# Fitting a nanobody to a DUF5655 domain-containing protein

How do you bind a surface where charged and oily side chains sit side by side? Covering hydrocarbon is usually favorable, but stripping water from a charge is costly unless a partner takes its place. That is the problem posed by the strands and loops of our target, a DUF5655 domain-containing protein from Thermodesulfobacteriota.

Here is the target: MQELKSFFSDWDECDAKTVFQTFWRELEAMDGVKLEFKARPGITYSLRGTHPAQQKRELFVMVDVIDDDPEQRWLSVCFYDDMVTDPDEQGDWVPQGLLGEDARCFNVDELDEDFVAYVAARIREAGAAAGKSGS

And here is the starting nanobody: EVQLLESGGGEVQPGGSLRLSCAASGFKGPFLLMSWYRQAPGKQREWVSTIGYEGDTYYAESVKGRFTISRDNAKNTLYLQMSSLRAEDTAVYYCAASRSYAAPNSERRYWGQGTLVTVKP

Predicted structure:
């Protein structure tokens, strides 16, 4: 968690940072959710939501900051395809794209309040699914 | 411009081995994911294997135990060691690389031109 705080503090203000903070706050507000952070400078900074009730999967969401250009970062938010709905068809189906399983992923590269809220709802949906027995 | 260039394809007898390579250029950092896909004549392209940046590997059930994926991040190169080859493995093998877990159809995923593997009946 200190690495996450250092990364966030060093990141200049921009729309992508605001969106990242929104998703971080969503994860912190969820009962029972634990956060893991993996820093890979120049590649991705990966914020991962986990729940102790999960028995088969190590996480329920991966919030990756794409860092191949630190001046033009953007987010890739991925879920297992069977843990979320996508009623407005805004995500991409990525076969075997999340730790070898099918994924539903959302690219967030601007501060679009409606789209950010849509993805945040998917985070809450996935966290709720992760808290159930057998997840 | 990002380019992926496959090599190592050829003809082999059943039970034989081949090693495919995919060299990436035009992208300065390593890719988050690198994958092999294949397409047999008259078939849809199918996923074969994926390797992540930290070396985590994933395989289609049809190739588990026979194929080994690896990568060299310093050389930005992907490999596929194929063993115990069968006639069903005959296909054009494609390299794919991605900067994220998402975006199979976006500018964030790149494809090579393919290399033909033929396993004689």

Every structure and every effect on binding that I describe comes from computation, with nothing measured at the bench. Each variant carries swaps in the best nanobody so far, which I call the template. Numbering is sequential along each chain and follows no antibody scheme.

## The three binding loops

We begin with P30D in CDR1, plus S100Y and R108W in CDR3. We cannot say what the old residues touch, because the starting nanobody has no reliable placement on the target. The variant ranks about level and is just as hard to place, so we keep the original.

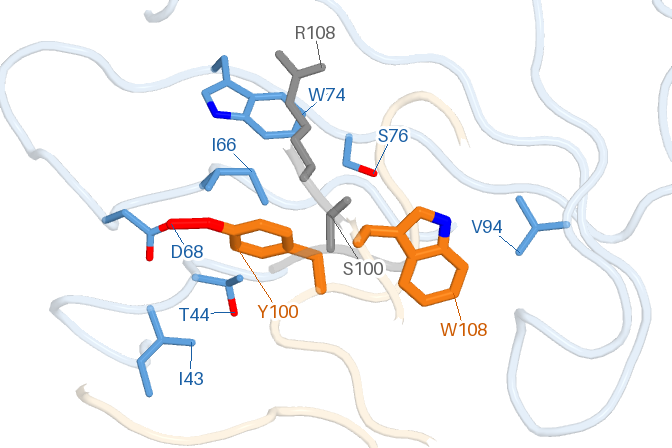
S100Y and R108W near target I66, D68 and W74, with old side chains in gray, new ones in orange and target residues in blue. These views use one predicted model apiece and draw its polar contacts as dashes; the text follows the consensus of the predictions, so the two can differ.

From that same unplaced start, take G52E in CDR2 with S100A and A102S in CDR3. This ranks far higher and becomes the template. A pose emerges: A100 rests against target I66 and W74, while S102 hydrogen-bonds to target S76 and N107 and contacts C105. E52 only grazes target R40 and L99. Plausibly, CDR3 now offers a methyl to an oily patch and a hydroxyl to a polar one, though the three swaps share the credit.

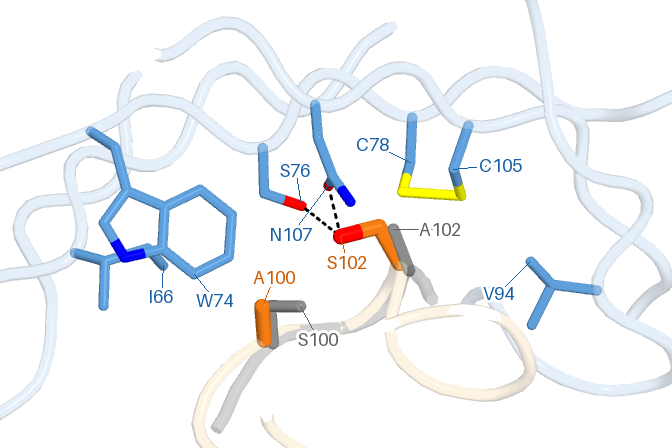
A102S and S100A with target I66, W74, S76, C105 and N107.

Next come L32H, Y53T and S106T, one per loop. L32 lies against target R40 and I43, Y53 also covers I43, and S106 brushes N107. The variant ranks far lower, and the pose becomes uncertain. Losing hydrophobic cover over I43 is a likely cause.

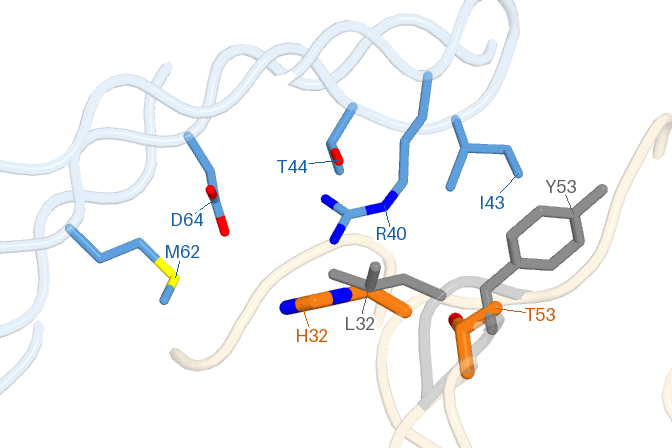
L32H and Y53T beside target R40, I43 and T44.

## CDR3 and the target's strands

Now a single swap, P104W, where the proline touches target V94. The ranking is essentially unchanged, and the template stays. Tryptophan keeps V94 and reaches target P95, so extra contact alone need not bring a gain.

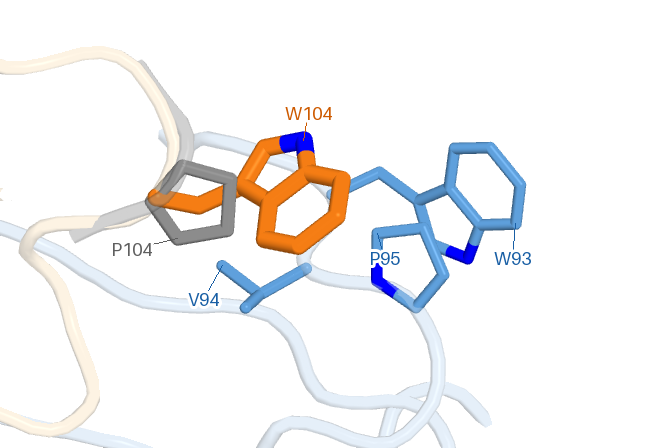
P104W beside target W93, V94 and P95.

Consider R99H, A100T and Y101L together. R99 forms a salt bridge with target D68, A100 sits on I66 and W74, and Y101 meets M62. This combination ranks lower. T100 keeps its neighbors and L101 adds target C78, but H99 only skims the surface, and binder P30 loses target I43. Histidine is shorter than arginine and mostly neutral, so the missing salt bridge may be the cost.

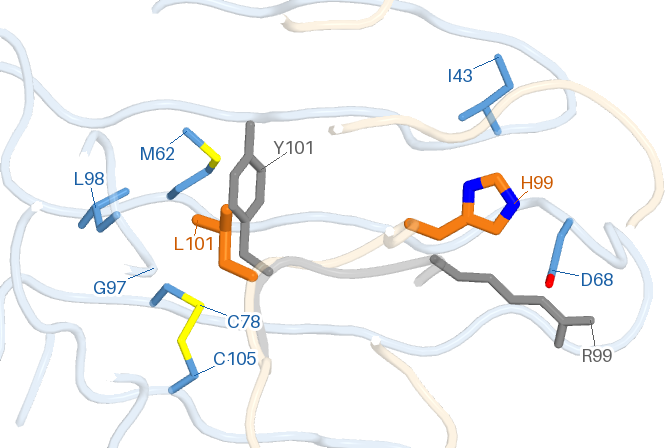
Y101L and R99H with target M62, D68 and C78.

What about S102H, replacing the serine that bonds to target S76 and N107? It ranks lower. Histidine trades those bonds for one to target D92, and binder P104 loses its contact with V94. The ring seems too large to sit where serine does.

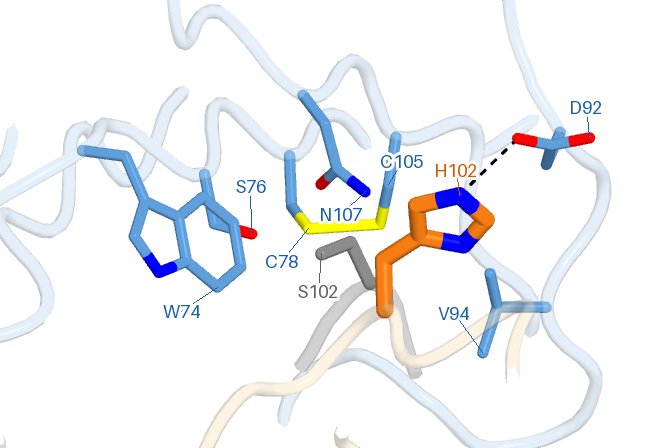
S102H among target S76, D92, V94 and N107.

## Across the binding face

The next variant combines L32F, Y58Q and Y101H. On the target, L32 touches R40 and I43, Y58 of CDR2 covers L99 and G100, and Y101 meets M62. The result ranks lower. All those contacts survive, H101 gains a hydrogen bond to target D64, and binder E54 pairs with K38. However, S102 loses its bond to target N107, which may outweigh the gains.

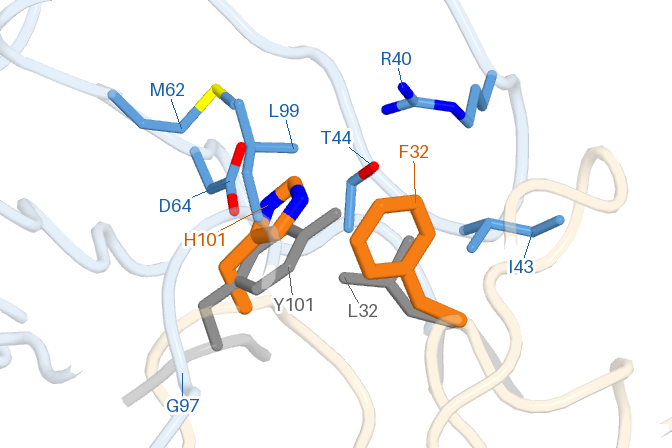
Y101H and L32F with target R40, I43, M62 and D64.

Now take E54D, P104W and R108G. In CDR2, E54 forms a salt bridge with target R40; in CDR3, P104 touches V94 and R108 leans on W74. The variant ranks higher, and all three swaps enter the template. D54 keeps the bridge, W104 spans target V94 and P95, and G108 makes no lasting contact.

The nanobody's framework also engages target Q96: Y37 bonds to its backbone, while R45 and W47 bond to it through their own backbones. Since P104W alone changes little, the gain presumably needs at least one of its companions. Perhaps trimming those side chains lets the framework settle closer.

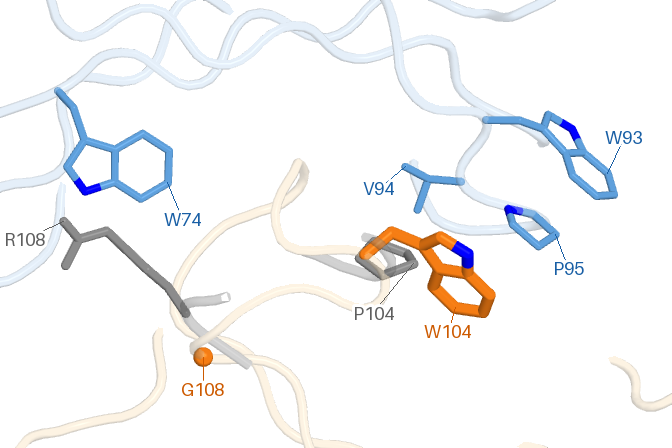
P104W and R108G with target W74, V94 and P95.

## Around target S76 and N107

We return to position 102 with S102D. In this template, serine bonds to target S76 and N107, adds a backbone bond to S76, and touches C105. Aspartate ranks far lower. Only the C105 contact remains, suggesting that a charged carboxylate cannot replace a hydroxyl able both to donate and to accept hydrogen bonds.

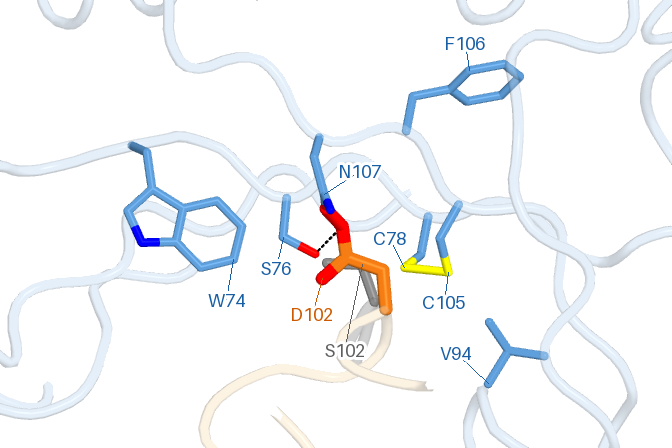
S102D near target S76, C105 and N107.

S102Q replaces that same bonded serine with a longer, neutral side chain. It too ranks far lower. Glutamine lies against target W74 instead, while binder L32 loses target T44 and W47 loses its bond to Q96. Charge therefore cannot be the whole story: histidine, aspartate and glutamine are all larger than serine, and space is probably tight.

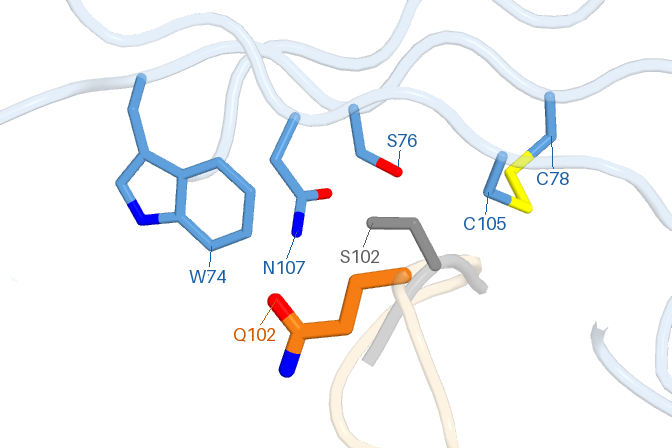
S102Q near target W74, S76 and N107.

## CDR2 and the basic patch

Next are E52R, W104F and R109Y. By now E52 forms salt bridges with target K38, R40 and R48. W104 covers V94 and P95, and R109 in CDR3 has no stable partner. This variant ranks far lower, and the nanobody shifts. R52 pairs with target D64, F104 loses its hold, Y109 finds P95, and CDR1 moves from I43 toward I66, D68 and W74. Repulsion between arginine and the basic patch is a reasonable explanation.

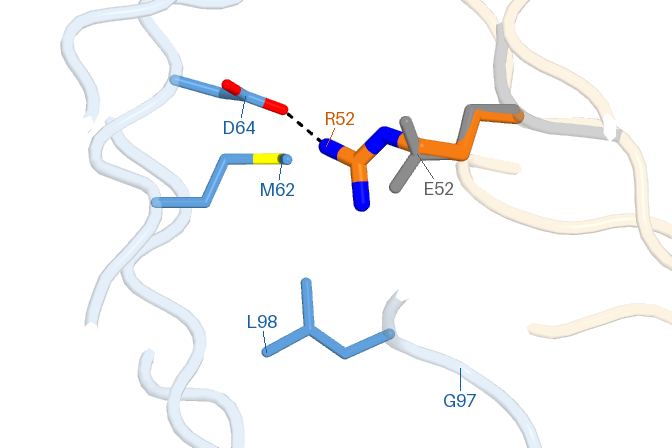
E52R near target M62 and D64, with the old binder overlaid on the new pose.

Another variant combines E52W, Y58V and R99Y. E52 faces that basic patch, Y58 touches target L99, and R99 pairs with target D68. The ranking falls far lower, with no dependable pose to inspect. Removing charge partners from both CDR2 and CDR3 probably contributes.

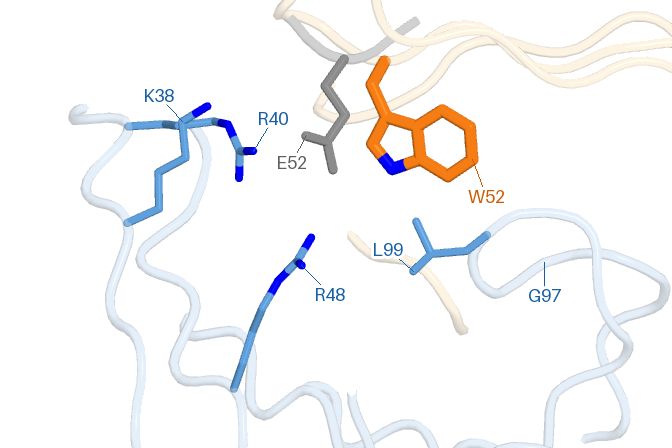
E52W with target K38, R40 and R48.

## CDR1 and its neighbors

Now consider L32P, Y101R and W104L. L32 contacts target R40, I43 and T44; Y101 lies among M62, L98 and L99; W104 covers V94 and P95. The variant ranks lower. P32 loses R40, L104 moves to target D92, and the framework bonds to Q96 disappear. R101 also brings positive charge near target R48, so several penalties may be adding up.

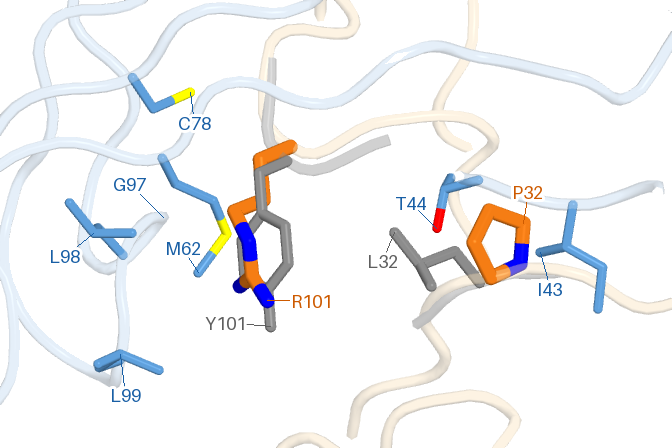
Y101R and L32P with target I43, T44, M62 and L98.

L32P appears again, with Y58I and A100T. Besides the leucine's contacts, this involves Y58 on target L99 and A100 on target I66. The variant ranks far lower and cannot be placed reliably. Proline may distort CDR1, or the branched replacements may fit poorly, but we have no contacts to settle it.

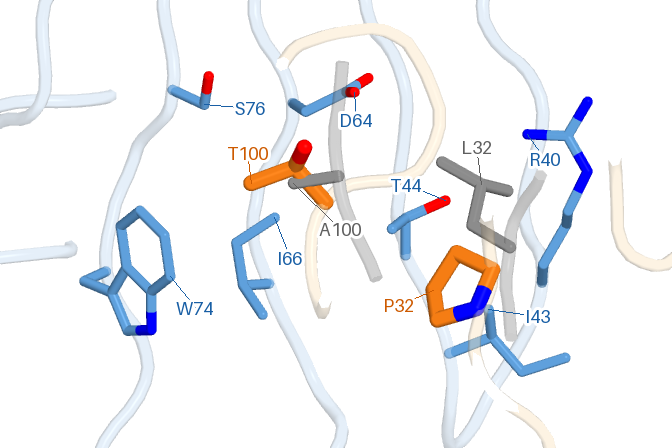
A100T and L32P with target R40, I43, I66 and W74.

Then there is G29F, at a CDR1 glycine with no consistent target contact. It ranks higher and joins the template. The ring rests against target D68. An acid is an unexpected partner for phenylalanine, so the benefit may come from added surface contact or from a less flexible loop.

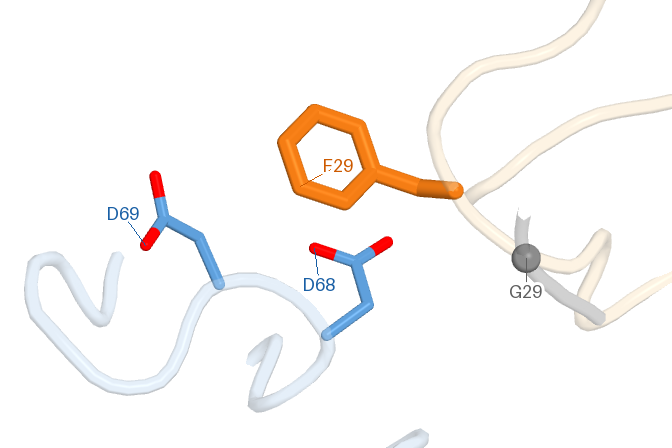
G29F beside target D68 and D69.

## The whole interface

That variant is the best overall, carrying G29F, G52E, E54D, S100A, A102S, P104W and R108G. It ranks far higher than the start, although confidence in its predicted interface is only moderate.

Its sequence is: EVQLLESGGGEVQPGGSLRLSCAASGFKFPFLLMSWYRQAPGKQREWVSTIEYDGDTYYAESVKGRFTISRDNAKNTLYLQMSSLRAEDTAVYYCAASRAYSAWNSEGRYWGQGTLVTVKP

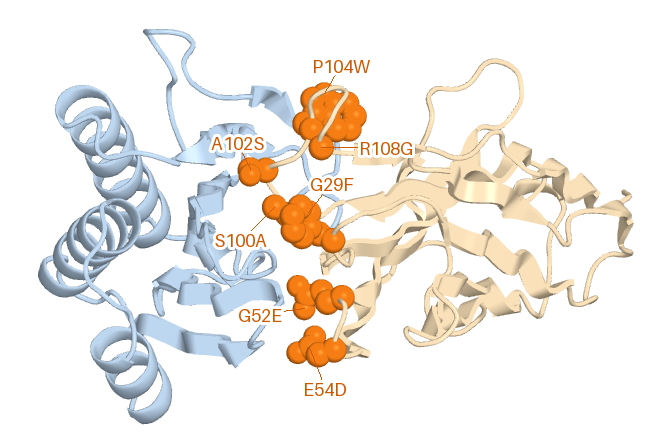
The final complex, with the target in pale blue, the binder in pale orange and side chains that differ from the start as orange spheres.

So what does this target want? The predictions favor an acidic CDR2, with E52, D54 and D56 facing the patch of target K38, R40 and R48, and a basic R99 opposite target D68. They favor small residues within CDR3: alanine at 100 against target I66 and, most clearly, serine at 102 bonding to S76 and N107.

Around these, they favor hydrophobic and aromatic cover. Binder P30, L32 and Y53 gather on target I43, F29 meets D68, Y101 sits among M62, C78 and L98, and W104 lies over V94 and P95. Binder W47 and Y58 cover target L99, while the framework bonds to Q96.

The predictions argue most directly against larger side chains at 102. With less certainty, since those swaps come in groups, they also suggest avoiding positive charge at 52 or 101, proline or histidine at 32, and the loss of arginine at 99.